The target is an HTH LytTR-type domain-containing protein from Christensenella.

Target sequence: MAGRECMMKVTLDIDPKYEQDEIIIRCAEMSDELLKLVALAGTSQKKVMGNLEKQTFVLEPEEIYYFESVDDRVYIYTKTEVYDCPLKLYEIEEKFGNGSFLRVNKSTIINLSKVRVLNPILNGKIEVELENGEKQIISRQYAPALKEKLGIRR

Starting binder, a 69-residue minibinder: DDLRSRLVRSAFEAKQLYLEYRPNRRLGRMLEALVERFRRARESGDEDEMREAIEMLPEAKEIVAEALQ

The predicted pose of the binder on its target:
Amino acid sequence: MAGRECMMKVTLDIDPKYEQDEIIIRCAEMSDELLKLVALAGTSQKKVMGNLEKQTFVLEPEEIYYFESVDDRVYIYTKTEVYDCPLKLYEIEEKFGNGSFLRVNKSTIINLSKVRVLNPILNGKIEVELENGEKQIISRQYAPALKEKLGIRR
Amino acid sequence: DDLRSRLVRSAFEAKQLYLEYRPNRRLGRMLEALVERFRRARESGDEDEMREAIEMLPEAKEIVAEALQ
């Protein structure tokens, strides 16, 4: 029993015939670590809809730098464009909360995979610089969550 | 498009110009001031301030274009 719990095999089956990627988990009991793998696999395939000039665009999460609410309307910021978002910030947190997106103040959700630099500043805030050079302020309330998600040691 | 949407899109363009031209001291200072004007207009919610910021963007683009010649 104990020895079998320590034995984990990884098998790769790579073939051009597969049109859809899959992960198969075989286990006697579902562990918390395996549940995290299932959750991660589920979030990697989600798309985001953005509206611009009466057109709907299908956006990959990797294109998105951040979401921002302005007067109760949510906007999606990519490297080159701004889209209207049909979701509210809390719905985005619900959908993407297990991935790289994190609420960082009252109005903003940042893609942590786009963060290049972290600079602590006054009043317990953190300034982040994104890969495009843009800066965003992490309010004091959200700074602990940011540090935890990025794995930053004290 | 309504005024809020125009403000958001124009502010994005101003930020993109600033990020591209900030190494030029003169253009960088002008573009930084423009970006700050958008931020203040959004915070105030004053529609006249929003329209003024939006109207400054074409002028800033013209100044940048002239500097590149």

Nothing here is measured in a laboratory: every structure and every outcome is a computed prediction.

Would you expect Arg4Glu/Ser5Lys/Arg42His to destabilise the complex formed by the starting binder, our first parent? Yes, the complex is likely destabilised. Arg4, in the binder's first helix, forms a salt bridge with target Asp71, whereas Glu4 brings a like charge near it. Although Glu4 pairs with target Arg73 and Lys5 with target Asp84, Lys5 also sits near the positive Arg73. In the second helix, His42 loses arginine's bonds to target Glu68 and Ser69. The new pairings apparently do not offset these costs.

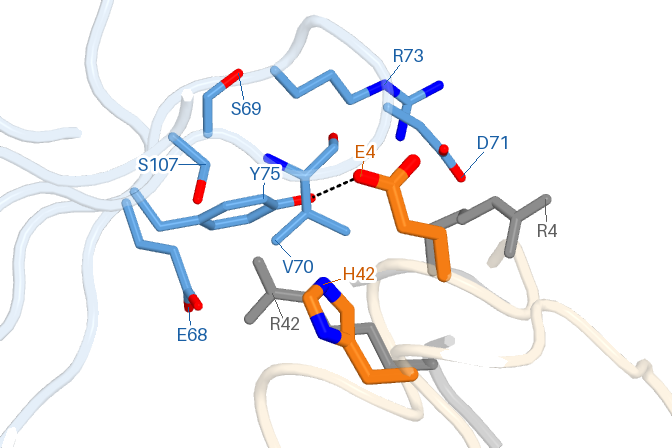
Arg4Glu and Arg42His near target Glu68, Val70, Asp71 and Arg73, with old side chains gray, new ones orange and target residues blue. Here and below, any dashes link polar atoms that lie close in one sampled model; the text goes by what most predictions agree on, which may be fewer bonds.

True or false: Val8Leu/Leu19Arg makes the binder weaker. True, it is predicted to bind more weakly. Both positions lie in the first helix. Leu8 touches target Val70 and Tyr75, as valine does. Arg19 gains a hydrogen bond to the backbone of target Asn132 but gives up leucine's contact with target Glu134, which also loses its salt bridge to binder Lys15. That loosening around Glu134 may explain the decline.

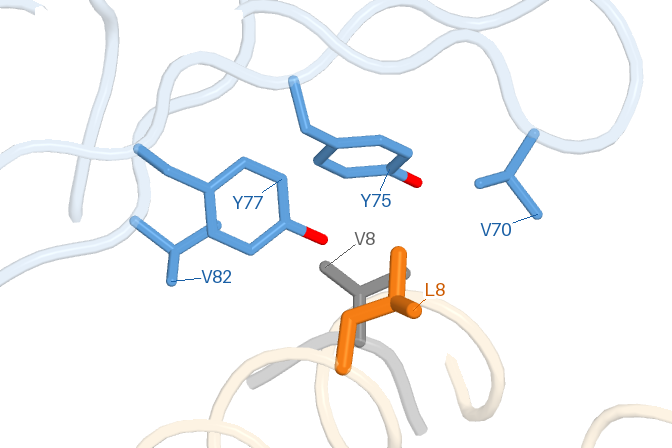
Val8Leu beside target Val70, Tyr75 and Tyr77.

Does Ser5Val/Leu19Ala favour binding or disfavour it? The prediction disfavours it. Ser5 only grazes the target, and Val5 makes no lasting contact. Ala19 still meets target Gly133 but is too short to reach Glu134, and binder Asp2 loses its salt bridge to target Arg73. The helix may be less well held at both ends.

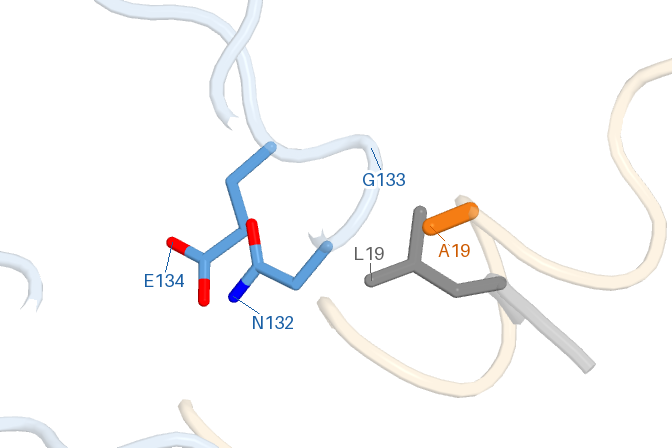
Leu19Ala beside target Asn132, Gly133 and Glu134.

Does Arg4Lys/Phe12Ile/Leu19Phe compromise binding relative to the parent? Yes, predicted binding suffers severely. The mutant cannot be placed reliably on the target, so its contacts are unknown. In the parent, Phe12, midway along the first helix, lies against target Tyr77, Thr80, Glu81 and Val82. Isoleucine may cover that patch poorly, though the changes at 4 and 19 could also contribute.

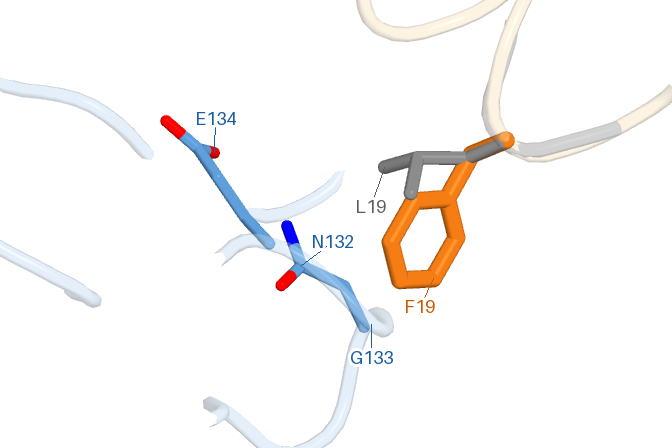
Leu19Phe laid onto the parent's pose, near target Gly133 and Glu134.

Can Asp2Glu/Leu19Pro be regarded as beneficial for engaging the target? No, it is predicted to be highly detrimental, and no dependable binding arrangement emerges. Glu2 retains the charge that pairs the binder's N-terminal loop with target Arg73. Proline is the likelier culprit, since it lacks the backbone NH that a helix needs and could distort the stretch facing target Gly133 and Glu134.

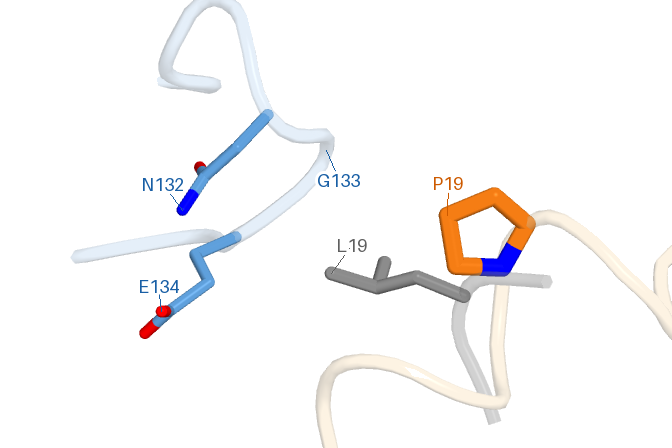
Leu19Pro near target Asn132, Gly133 and Glu134.

Would you expect Arg4Leu/Val8Trp to destabilise the complex? Yes, it is likely destabilised a great deal, leaving the binder's position uncertain. Leu4 cannot form the salt bridge to target Asp71, and tryptophan puts a large double ring where a small valine fits against target Val70 and Tyr75. Crowding is plausible, but this mutant does not separate the two effects.

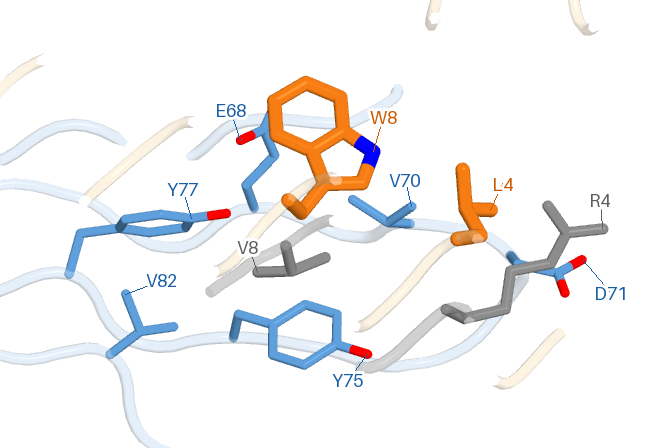
Val8Trp and Arg4Leu near target Val70, Asp71, Tyr75 and Tyr77.

True or false: Arg9Tyr/Arg42Asp weakens the binder. True, it is predicted to be far weaker, with no trustworthy model of the complex. In the parent, Arg9 in the first helix pairs with target Asp84, and Arg42 with target Glu68. Tyrosine removes one positive charge and aspartate reverses the other, probably a poor match for this acidic surface.

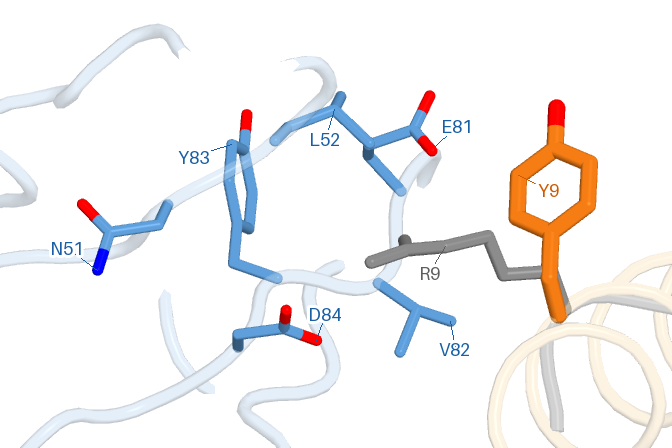
Arg9Tyr laid onto the parent's pose, near target Leu52, Val82 and Asp84.

Does Phe12Leu/Gln16His favour binding or disfavour it? It strongly disfavours predicted binding, and the mutant's placement is unresolved. Leucine is hydrophobic but lacks the flat ring that Phe12 presents to target Tyr77 and Val82. One helical turn along, histidine may not reproduce the hydrogen bond from Gln16 to the backbone of target Lys79.

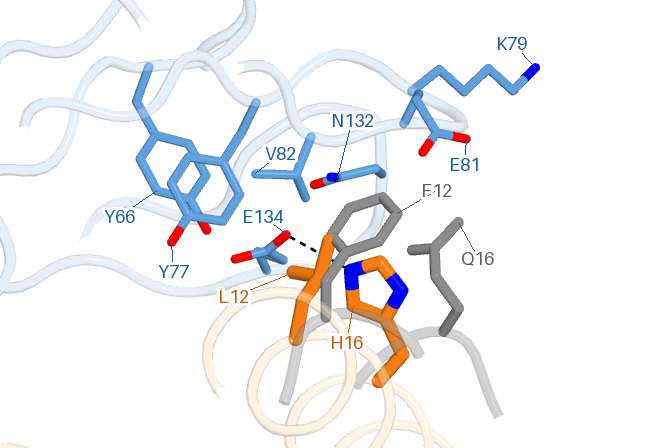
Phe12Leu and Gln16His near target Tyr77, Lys79, Val82 and Glu134.

Does Phe12Gly/Leu19Pro/Arg22Glu compromise binding? Yes, drastically in the prediction, which offers no reliable contacts. Glycine removes the ring at 12 altogether, and both glycine and proline tend to destabilise helices. Arg22, late in the first helix, only brushes target Gly133, so its reversal may matter less.

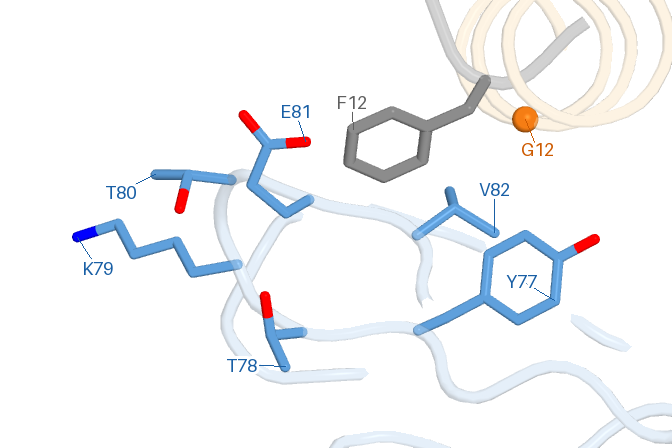
Phe12Gly near target Tyr77, Thr80, Glu81 and Val82.

Can Val8Arg/Arg22Thr be regarded as beneficial? No, it is expected to be very harmful, and the binder finds no clear seat on the target. Arg22 has little contact to lose. Suspicion falls on Arg8, which would push a long, charged side chain into valine's nonpolar site against target Val70 and Tyr75.

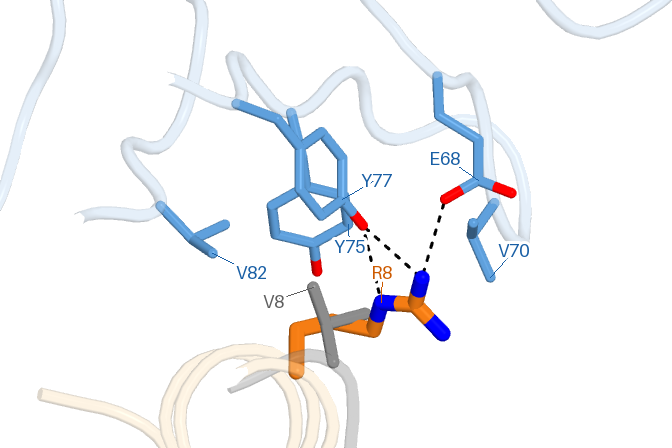
Val8Arg near target Val70, Tyr75 and Tyr77.

Would you expect Glu13Pro/Gln16Met/Leu19Ile to destabilise the complex? Yes, it is likely much less stable, and its geometry is uncertain. Met16 cannot donate glutamine's hydrogen bond to target Lys79, while Ile19 preserves leucine's size and hydrophobicity. Glu13 has no persistent contact with the target, but a proline there could kink the helix right beside Phe12.

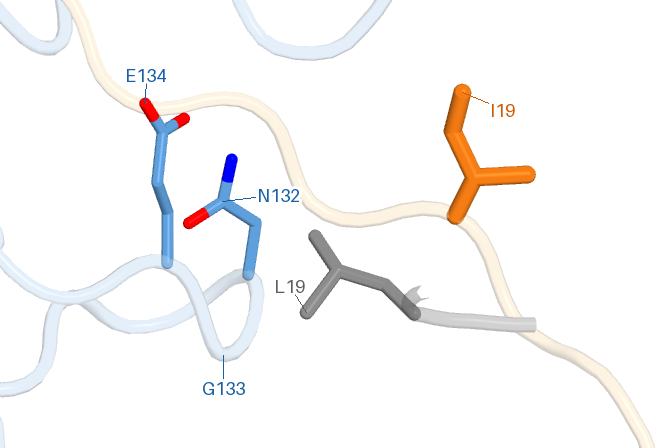
Leu19Ile laid onto the parent's pose, near target Gly133 and Glu134.

True or false: Arg4Leu/Ala11Arg/Gln16Met makes the binder weaker. False, it is predicted to bind more strongly, and this mutant becomes the parent. Leu4 trades the salt bridge with target Asp71 for nonpolar contact with target Val70. Met16 trades the hydrogen bond to target Lys79 for contact with target Glu134. Arg11 just reaches target Glu68, where alanine makes no regular contact, and binder Arg9 now rests on target Val82.

Better packing along the first helix may account for the gain, though no single substitution can be credited. Since Leu4 and Met16 are tolerated here, Trp8 and Pro13 look more responsible for the earlier losses.

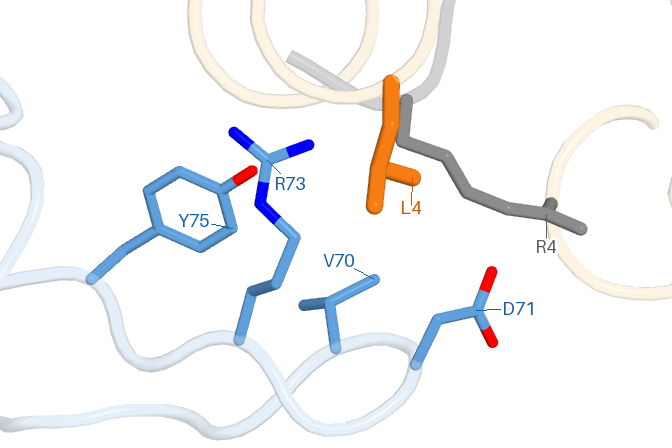
Arg4Leu beside target Val70, Asp71, Arg73 and Tyr75.

Does Val8Ala/Arg9Lys favour binding or disfavour it? It is computed to disfavour binding heavily. In the new parent, Val8 touches target Val70, Tyr75 and Tyr77, but Ala8 reaches only Tyr75. Arg9 lies against target Leu52 and Val82, hydrogen bonds to the Val82 backbone and pairs with Asp84. Lys9 merely skims Leu52 and Val82, so a positive charge alone does not preserve those bonds in this mutant. New hydrogen bonds from binder Ser5 apparently cannot compensate.

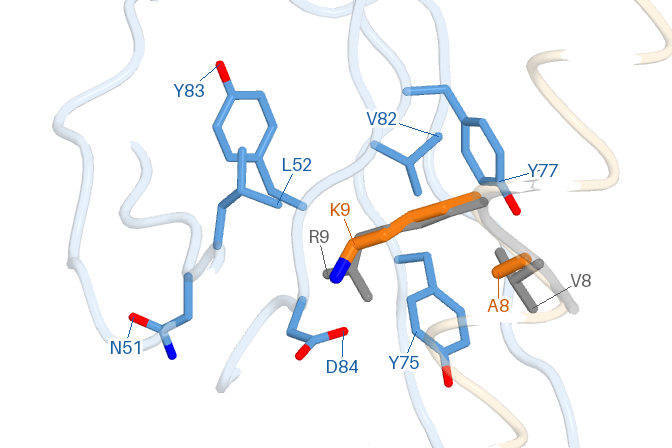
Arg9Lys and Val8Ala near target Leu52, Tyr75, Tyr77, Val82 and Asp84.

Does Arg22Lys/Arg42Pro compromise binding relative to the parent? No, predicted binding is about the same, and the parent is kept. Lys22 loses a marginal contact with target Gly133, and Pro42 loses both the salt bridge to target Glu68 and contact with Val70. The contacts do not explain why this costs so little, but Arg42 seems dispensable in this parent.

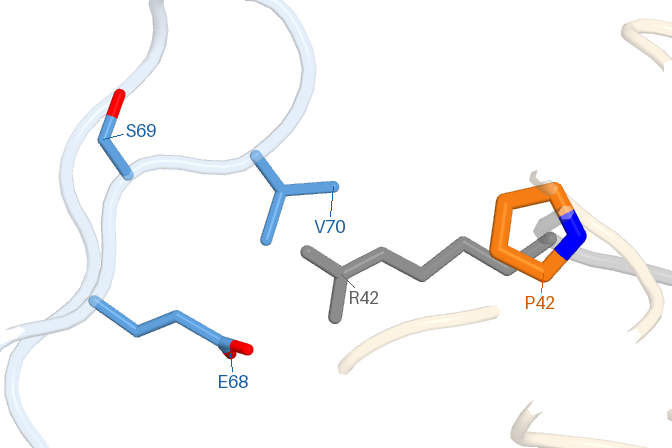
Arg42Pro near target Glu68, Ser69 and Val70.

Can Leu4Arg/Met16Arg/Leu19Tyr be regarded as beneficial? No, it is predicted to be detrimental. Arg4 regains the salt bridge to target Asp71, but leaves Val70 and sits near the like charge of target Arg73. Binder Ser5 also loses its hydrogen bonds to target Arg73 and Tyr75. Arg16 leaves target Glu134 and scarcely meets Lys79 and Thr80, while Tyr19 keeps leucine's partners. The result fits a preference for nonpolar side chains at 4 and 16.

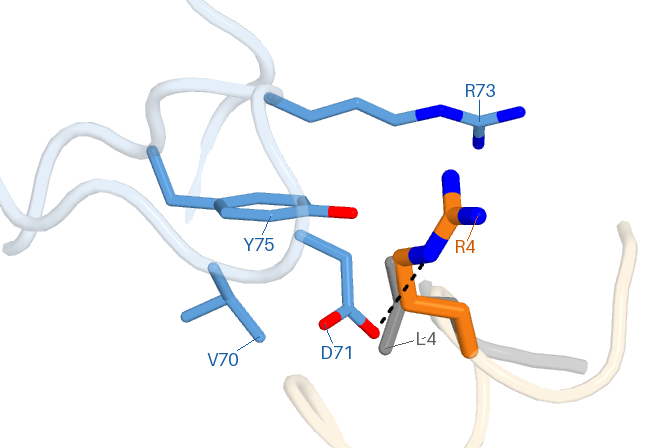
Leu4Arg beside target Val70, Asp71, Arg73 and Tyr75.

Would you expect Arg9Tyr/Arg42Asp to destabilise the complex when made in the current parent? Yes, it is again likely to be greatly destabilised, with no credible placement. Because Arg42 can be lost at little cost, removing Arg9's bonds to target Val82 and Asp84 is the stronger suspect. Repulsion between Asp42 and target Glu68 could still play a part.

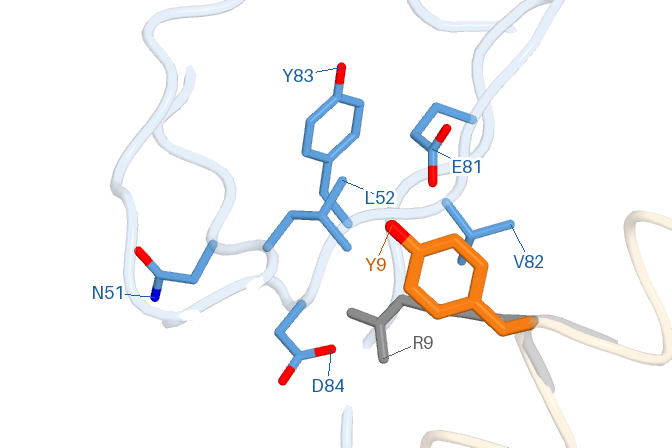
Arg9Tyr laid onto the current parent's pose, near target Leu52, Val82 and Asp84.

True or false: Asp2Ser/Phe12Met weakens the binder. True, predicted binding is much weaker, and how the mutant sits is unclear. Serine cannot form a salt bridge with target Arg73, and flexible methionine may be a poor stand-in for the ring against target Tyr77 and Val82. Every mutant that replaces Phe12 fares very badly, although each carries other substitutions too.

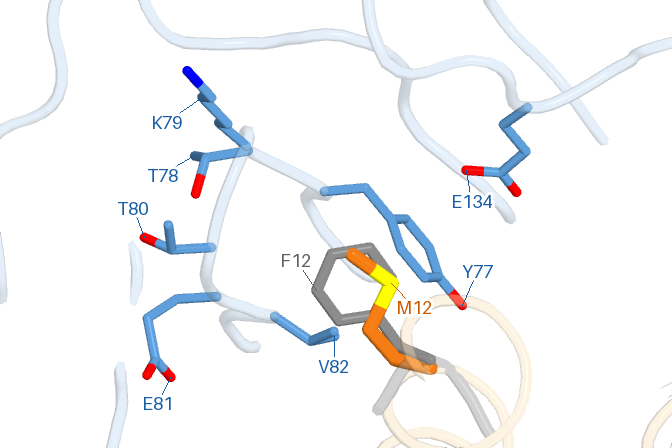
Phe12Met near target Tyr77, Thr80, Glu81 and Val82.

Does Ser5Glu/Arg11Gln favour binding or disfavour it? The model disfavours it. Glu5 replaces serine's hydrogen bonds to target Arg73 and Tyr75 with a salt bridge to Arg73, but also approaches target Asp84. As with lysine earlier, a charge at 5 finds both a partner and a like charge. Gln11 loses arginine's light contact with target Glu68, and binder Arg9 comes away from target Leu52 and Val82, which may add to the loss.

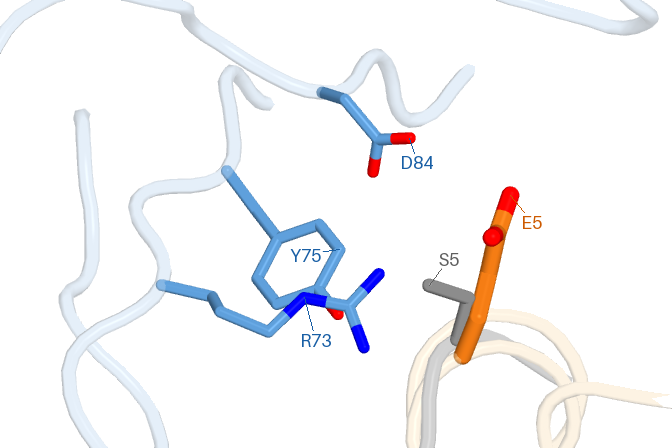
Ser5Glu beside target Arg73, Tyr75 and Asp84.

Does Leu19Ile/Met50Arg compromise binding relative to the parent? No, it is a predicted improvement, and both substitutions are kept. Ile19 lies against target Gly133 and Glu134, just as leucine does. Met50, in the third helix, has no sustained contact with the target, whereas Arg50 forms a salt bridge with target Asp71. This plausibly restores the pairing given up with Arg4 while letting Leu4 stay, and Leu4 now touches target Tyr75 as well. The two substitutions' shares are not separated.

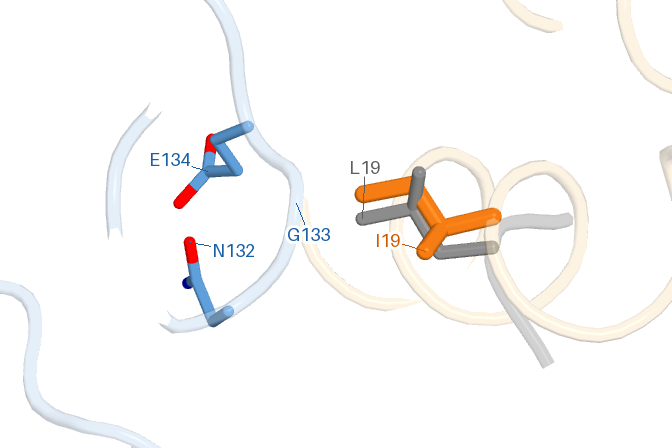
Leu19Ile beside target Asn132, Gly133 and Glu134.

This last mutant is the best design overall. It carries Arg4Leu/Ala11Arg/Gln16Met/Leu19Ile/Met50Arg, has a confidently modelled interface and is predicted to bind far better than the starting binder.

Final sequence: DDLLSRLVRSRFEAKMLYIEYRPNRRLGRMLEALVERFRRARESGDEDERREAIEMLPEAKEIVAEALQ

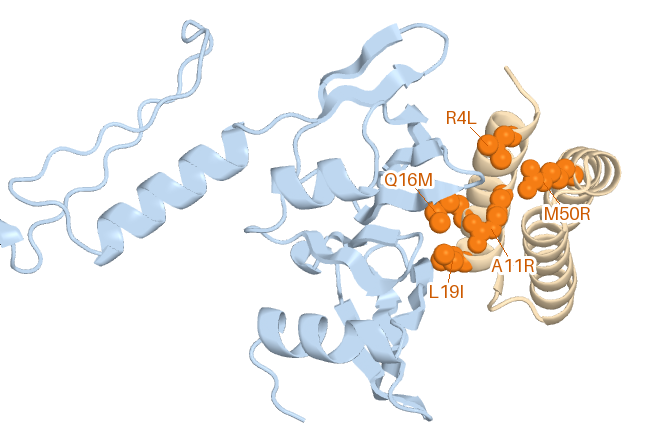
The whole final complex, with the target pale blue, the binder pale orange and the side chains that differ from the start as orange spheres.

The predictions favour a binder whose first helix lays a hydrophobic stripe across the target's strands and neighbouring loops. At its centre are a compact valine at 8, against target Val70, Tyr75 and Tyr77, and a phenylalanine at 12, against target Tyr77, Thr80, Glu81 and Val82. Leucine at 4 extends the stripe at one end, and methionine at 16 and isoleucine or leucine at 19 cover target Glu134 at the other.

Around this stripe, the models favour arginine at 9 for target Val82 and Asp84, and a small, neutral serine at 5 for target Arg73 and Tyr75. Complementary charges line the edges: binder Asp2 meets target Arg73, Arg11 meets Glu68, Lys15 meets Glu134, and Arg50 meets Asp71. Positions 22 and 42 appear less demanding.

The predictions argue against proline in the first helix, replacing Phe12 or Arg9, changing the size or charge of Val8, and putting a charge at 5. Since every mutant combines substitutions, these preferences remain inferences.